# Designing an antibody Fv against a ribosomal subunit interface protein

The target is a ribosomal subunit interface protein from Candidatus Woesearchaeota: MMIHMEQIKIIGIKELDDKEVETVNRLAKEYYGKIQRAIKNLTSVVMHIKSYEKTGNRKKYSVSLKVVAPTRTFDSKAAEWELAKALHMAFNKVERMIEHRFHD

The starting design is an antibody Fv: VH: EVQLVQSGAEVKKPGASVKVSCKASGYTFTTYSMHWVRQAPGQGLEWIGYIDLDNGKTTYRRKFQGRVTMTADTSTSTVYMELSSLRSEDTAVYYCARDYYVVENNWALAYWGQGTLVTVSS VL: DVQVTQSPSSLSASVGDRVTITCRSSQSFVDSNGDDLLSWYLHKPGKAPQLLIYEASSRKSGVPDRFSGSGSGTDFTLTISSLQPEDFATYYCQQSDKNSVTFGQGTKVEIK

A model of the two together, with the target as the first chain:
Amino acid sequence: MMIHMEQIKIIGIKELDDKEVETVNRLAKEYYGKIQRAIKNLTSVVMHIKSYEKTGNRKKYSVSLKVVAPTRTFDSKAAEWELAKALHMAFNKVERMIEHRFHD
Amino acid sequence: EVQLVQSGAEVKKPGASVKVSCKASGYTFTTYSMHWVRQAPGQGLEWIGYIDLDNGKTTYRRKFQGRVTMTADTSTSTVYMELSSLRSEDTAVYYCARDYYVVENNWALAYWGQGTLVTVSS
Amino acid sequence: DVQVTQSPSSLSASVGDRVTITCRSSQSFVDSNGDDLLSWYLHKPGKAPQLLIYEASSRKSGVPDRFSGSGSGTDFTLTISSLQPEDFATYYCQQSDKNSVTFGQGTKVEIK
């Protein structure tokens, strides 16, 4: 593929710092590859990332995913105090849904 | 911390080739593409092309097609740009640069090497 | 072939002045969010270029608030609301398309 992952849209990435952007880039690329291999004719992946400051200036992250195929949509959400963990959890939920839908 | 460290200055004669290296650190090397950009004396920035470090695919600006080759060594996290059949107008500072995002051909070049001066003279 | 033209080619200004640089691309490119694939860079002699603005109006982390980008489609503007001594530099806009990157010719900002 001569271009990057053009079927993934990441909303909220502009609100993240450089280190957080690095984490999102790495994990999104890794998981997008897995999802693309698992779903023939993948239409799109949409990720929403939100962060919330809590008491003590600690941030909590919310990651929402929507994976669209021609006949089906898979959705997940995860919220965690670590961005990487929220990303892993959201993607792993979608991967399990995909496995159940197509494995059988 | 993302760092891109380039090889030292080169002096070449017309018709020769030059190979500039760019060693990356501070991030997962294969996540991103690496771009090469040059600036000749008194001129603006000129994009040469990129290599996708996940799959090794290359894209070169048309004027460099046939003269430029970009390669990578993932074991050393190093990208190379080789420019052949050098001419005096190839005298320039050559930069490697890494993209900021990995999605949708969004080539915002967020991290840059220090530059490598290549001088082509008779 | 995408052509990217900046205006002016150079300008002189005093510290504290508002500076405006324009960029016109021969073609429009947007991502799936509708964001324009247009970036702005600062370049000082002897240093590597520095990304200031991406997607037309988004400031990269650590870039001062006095830098702002605006515009859409084929017409874009970089504004420095109050020029500082460290802003003396050459500025480039850069358009992405699906297979290439095109820089404008640059705008040299000189402090009077």

The site centres on a largely helical stretch of the target, where hydrophobic I13 and V21 and polar N25 lie among charged K14, D17, D18, E22 and K29. A strand from I8 to I11 and the N-terminal loop complete it.

HC and LC mark the binder's heavy and light chains, each numbered sequentially rather than by an antibody scheme. All structures and outcomes here are computed, not measured.

## CDR-H3 and the loops around it

Q: HC Y101 in CDR-H3 rests against target I13 and V21. In CDR-L2, LC S57 has no steady contact and LC K60 forms a salt bridge with target D18. Is HC Y101->F/LC S57->T/LC K60->R predicted to bind better than the start, worse, or the same?

A: Better, and it becomes the running best. HC F101 keeps only the contact with target I13, LC R60 keeps the bridge, and LC S61 now meets target D17. Some contacts disappear, including LC D35's bridge to target K14. Arginine's broad charged group may suit the aspartate, but no single substitution can be credited.

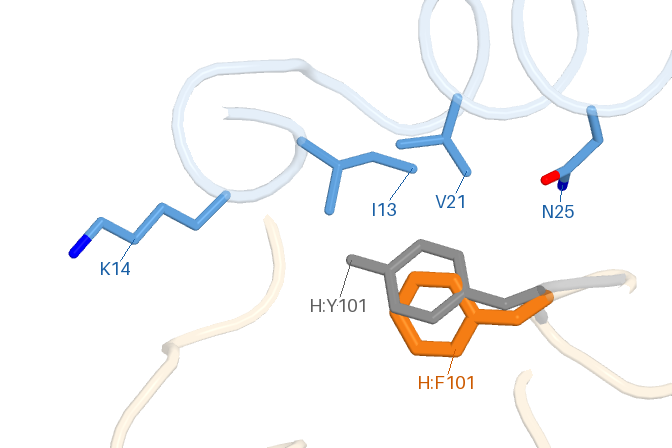
HC Y101->F beside target I13, K14, V21 and N25, with the old side chain gray, the new one orange and the target's residues blue. These views use one predicted model apiece and draw its polar contacts as dashes; the text goes by what most predictions agree on, which may be fewer bonds.

Q: HC S33 in CDR-H1 makes no lasting target contact. Weaker or stronger in prediction: the binder with HC S33->I?

A: Neither, so the running best stands. The isoleucine makes no lasting contact either. HC F101 regains target V21, and LC D35 and E55 bridge to target K14, without evident benefit.

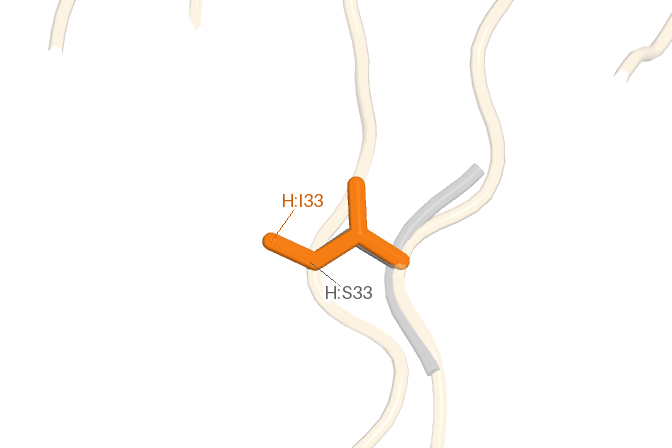
HC S33->I, with no target residue near enough to draw.

Q: HC F101 lies against target I13. Is the target expected to be bound less tightly after HC F101->V?

A: No, about equally tightly in the model, and phenylalanine stays. Valine only grazes target I13 and N25, but HC T31 and the backbone of HC V102 gain contacts with that asparagine, which may compensate.

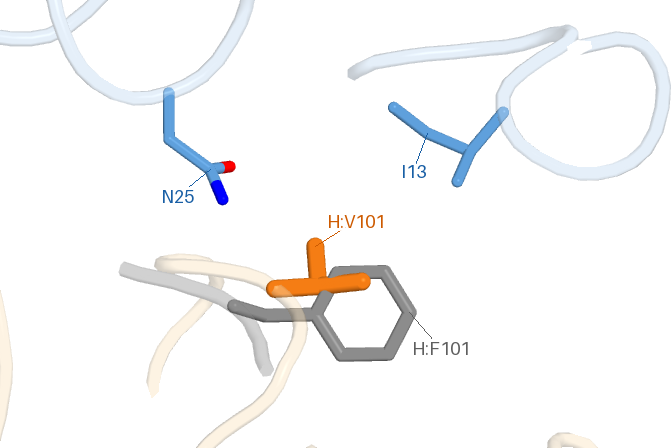
HC F101->V beside target I13 and N25.

## CDR-H1 and the CDR-L2 region

Q: HC Y32 in CDR-H1 hydrogen-bonds to target E22 and N25, LC R60 pairs with target D18, and LC S61 touches target D17. Does HC Y32->D/LC R60->N/LC S61->M push predicted affinity up or down?

A: Down, by a long way. The variant cannot be placed reliably, so its contacts are unknown. Removing a positive charge and adding a negative one probably suits this acidic patch poorly.

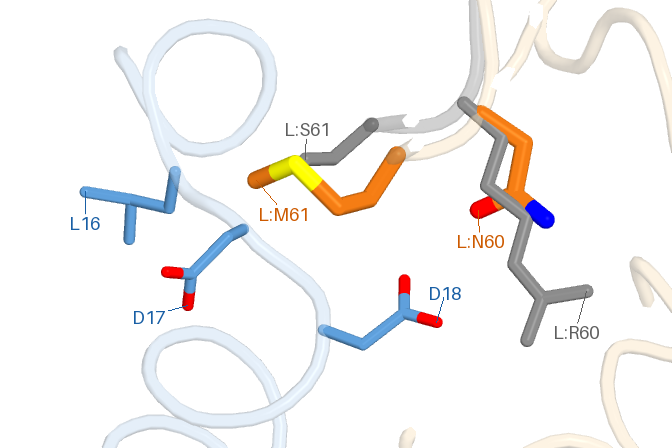
LC S61->M/LC R60->N overlaid on the earlier design's pose, with target L16, D17 and D18.

Q: Framework residue LC Y54 brushes target I13 and K14, while LC R60 bridges to target D18. Is LC Y54->F/LC R60->S a gain or a loss for modelled binding?

A: Seemingly a large loss, and no dependable structure emerges. Serine cannot form the salt bridge, a plausible cause, although the missing tyrosine hydroxyl may also matter.

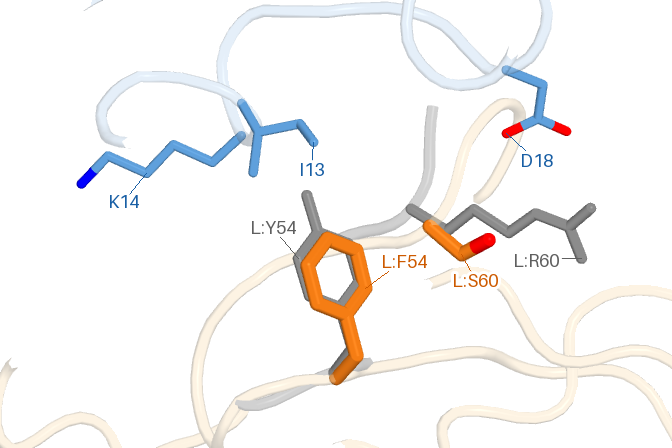
LC Y54->F/LC R60->S overlaid on the earlier design's pose, with target I13, K14 and D18.

Q: HC Y32 bonds to target E22 and N25, and LC Y54 skims target I13 and K14. How would you characterise the effect of HC Y32->K/LC Y54->V?

A: Very unfavourable: predicted binding suffers greatly, and the binder's position is uncertain. LC R60 is still present, so it is not sufficient alone. Losing either aromatic ring could be responsible.

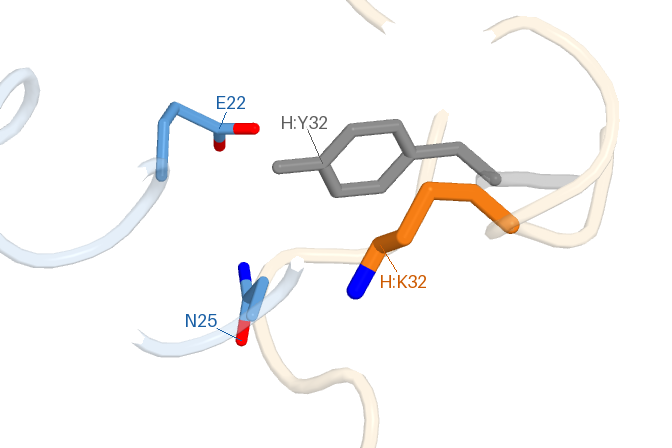
HC Y32->K beside target E22 and N25.

Q: Besides those hydrogen bonds, HC Y32 presses against target N25. Is HC Y32->I predicted to bind better than the running best, worse, or the same?

A: Better, and it is carried forward. Isoleucine gives up the hydrogen bonds but stays against target N25. HC V2 now reaches target E22, HC T31 leans on target K29, and HC F101 recovers target V21. The shorter side chain may let its neighbours settle closer to the helix.

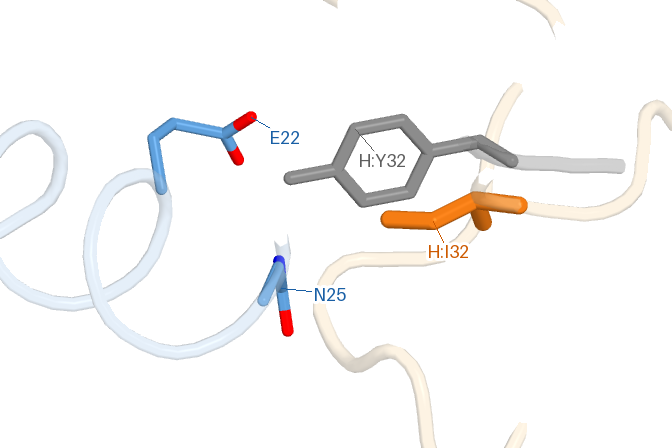
HC Y32->I beside target E22 and N25.

## The heavy-chain loops and CDR-L1

Q: In CDR-H3, HC E104 sits near the like charge of target E6, and HC A108 has no steady contact. Weaker or stronger in prediction: the binder with HC E104->L/HC A108->P?

A: Stronger, making this the running best. Leucine just brushes target H4, and proline has no steady partner. Relief of charge repulsion is a plausible reason, as is a stiffer loop, but the two are not tested separately.

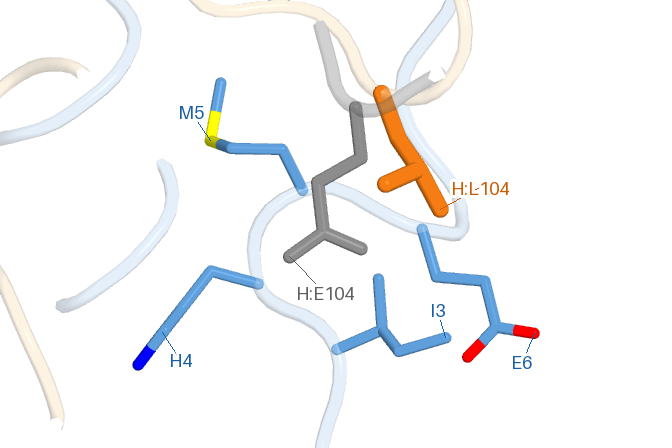
HC E104->L beside target I3, H4, M5 and E6.

Q: HC T31 holds target K29 through packing and a backbone hydrogen bond, HC I32 touches target N25, and HC G56 in CDR-H2 has no stable contact. Is the target expected to be bound less tightly after HC T31->D/HC I32->Y/HC G56->L?

A: Yes, less tightly in the model. Aspartate keeps threonine's contacts, tyrosine adds a hydrogen bond to target N25, and leucine finds no partner. However, HC V2 loses target E22 and HC V102 loses target K29, which may outweigh the added bond.

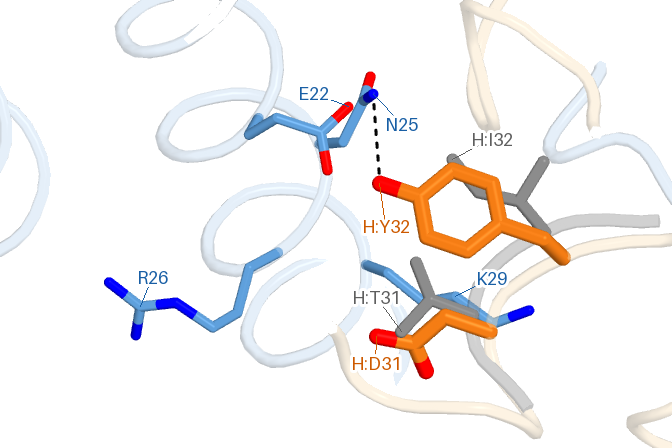
HC T31->D/HC I32->Y beside target E22, N25, R26 and K29.

Q: HC R98 in CDR-H3 forms a salt bridge with target E22. Does HC R98->Y push computed affinity up or down?

A: Sharply down, leaving no trustworthy placement. As the only substitution, it ties the loss to this position, probably because tyrosine cannot supply the charge that pairs with the glutamate.

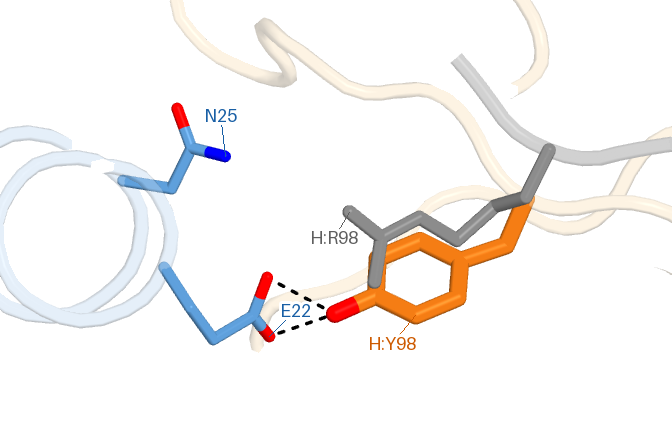
HC R98->Y beside target E22 and N25.

Q: HC T31 contacts target K29, and HC I32 contacts target N25. With HC G56 left alone, is HC T31->D/HC I32->Y a gain or a loss for predicted binding?

A: Seemingly a loss, even though aspartate now bridges to target K29 and tyrosine bonds to target E22 and N25. The same HC V2 and V102 contacts vanish, so the decline does not require leucine at HC 56. Added polar bonds again seem not to repay lost packing.

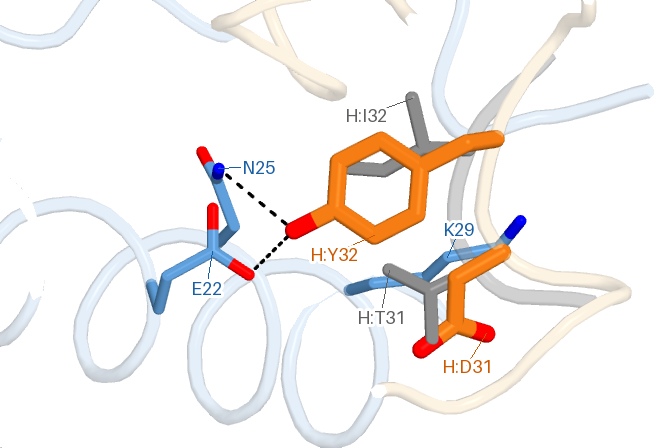
HC T31->D/HC I32->Y beside target E22, N25 and K29.

Q: HC I32 rests on target N25, while LC L37 in CDR-L1 makes no steady contact. How would you characterise the effect of HC I32->Y/LC L37->A?

A: Neutral: predicted binding is about unaltered, and the running best stays. Tyrosine bonds to target E22 and N25, and alanine has no partner. Packing is lost between HC V2 and target E22, HC T31 and target K29, and HC V102 and target M5. Restoring tyrosine therefore does not always bring a decline, and the contacts do not explain why.

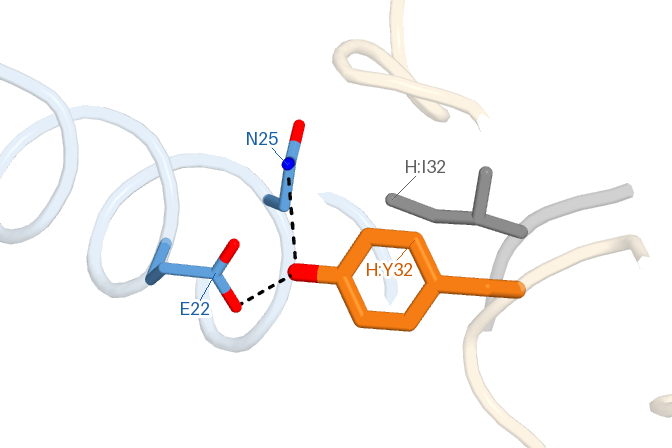
HC I32->Y beside target E22 and N25.

## The centre and edges of the interface

Q: HC V102 in CDR-H3 nestles against target M5, N25 and K29, LC R60 bridges to target D18, and LC S100 in CDR-L3 has no lasting contact. Is HC V102->I/LC R60->Y/LC S100->T predicted to bind better than the running best, worse, or the same?

A: Far worse. The binder shifts, isoleucine loses target M5, tyrosine only grazes target D18, and threonine touches nothing steadily. LC S61 leaves target D17, although HC V103 and N105 gain target I8 and M5, respectively. The lost salt bridge is a likely cause, but extra bulk at HC 102 could contribute.

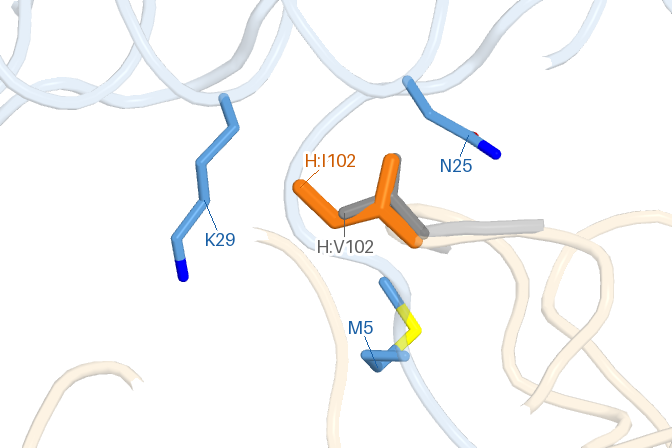
HC V102->I beside target M5, N25 and K29.

Q: HC I32 touches target N25. In CDR-H2, HC D54 pairs with target K29 and HC K57 has no steady contact. Weaker or stronger in prediction: the binder with HC I32->Y/HC D54->E/HC K57->E?

A: Weaker. Tyrosine regains its hydrogen bonds, HC E54 keeps the bridge, and HC E57 meets target M2. Contacts also appear at target M5 and I8, but HC V2 and T31 lose their packing against the helix. That packing also goes in the neutral HC I32->Y/LC L37->A variant, so it is at most a partial explanation.

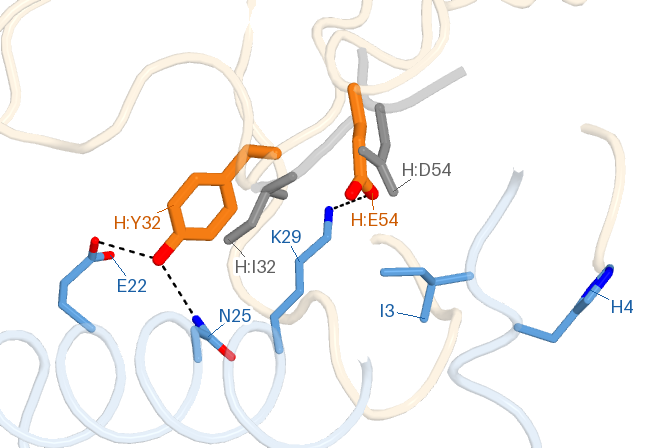
HC D54->E/HC I32->Y beside target I3, H4, E22, N25 and K29.

Q: HC N55 in CDR-H2 lightly touches target M2 and H4. Is the target expected to be bound less tightly after HC N55->S?

A: No, about equally tightly in the model, so asparagine stays. Serine settles against target M2, a peripheral contact that seems to count for little.

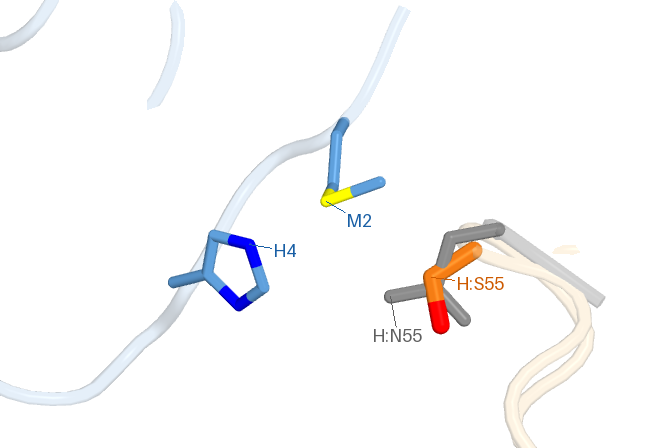
HC N55->S beside target M2 and H4.

Q: LC Y54 now lies against target K14 and hydrogen-bonds to its backbone, while LC R60 pairs with target D18. Does LC Y54->D/LC R60->Y push predicted affinity up or down?

A: Steeply down, with no reliable structure to inspect. Aspartate lacks the ring and tyrosine lacks the positive charge, so both substitutions may contribute.

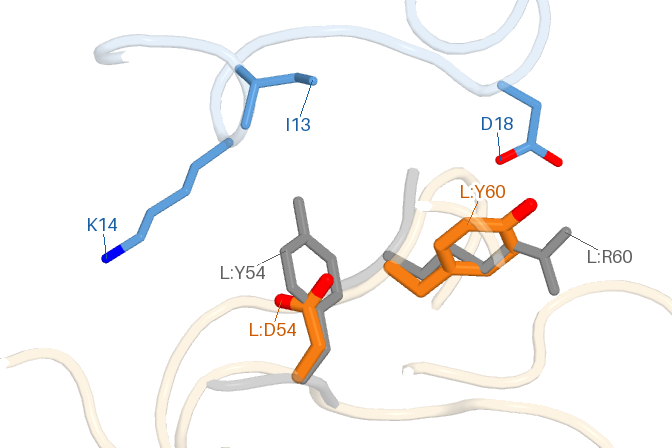
LC Y54->D/LC R60->Y overlaid on the earlier design's pose, with target I13, K14 and D18.

## The whole interface

The overall best carries HC Y32->I/HC Y101->F/HC E104->L/HC A108->P/LC S57->T/LC K60->R. It is predicted to bind far better than the start, with moderate confidence in the modelled interface.

Its sequence is: VH: EVQLVQSGAEVKKPGASVKVSCKASGYTFTTISMHWVRQAPGQGLEWIGYIDLDNGKTTYRRKFQGRVTMTADTSTSTVYMELSSLRSEDTAVYYCARDYFVVLNNWPLAYWGQGTLVTVSS VL: DVQVTQSPSSLSASVGDRVTITCRSSQSFVDSNGDDLLSWYLHKPGKAPQLLIYEATSRRSGVPDRFSGSGSGTDFTLTISSLQPEDFATYYCQQSDKNSVTFGQGTKVEIK

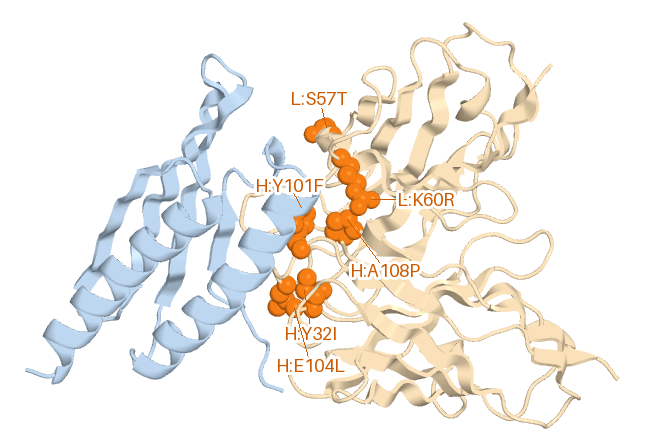
The final complex, with the target pale blue, the binder pale orange and side chains that differ from the start as orange spheres.

The predictions favour positive side chains facing the target's acids: HC R98 at target E22 and LC R60 at target D18. Every variant with a neutral residue at either position fares far worse, though only HC 98 is tested alone. The target's lysines have acidic partners, HC D54 at target K29 and LC D35 and E55 at target K14, where LC Y54 is also worth keeping.

Between these charges, the predictions favour hydrophobic packing: isoleucine at HC 32 against target N25, with HC Y100, F101, V102 and V103 covering the helix and neighbouring target M5 and I10. HC 101 also tolerates valine. Leucine at HC 104 and proline at HC 108 are favoured as a pair.

They argue against neutralising either arginine and, more tentatively, against a charge at HC 32 or an acid near target E6. Extra hydrogen bonds or salt bridges do not by themselves ensure better predicted binding.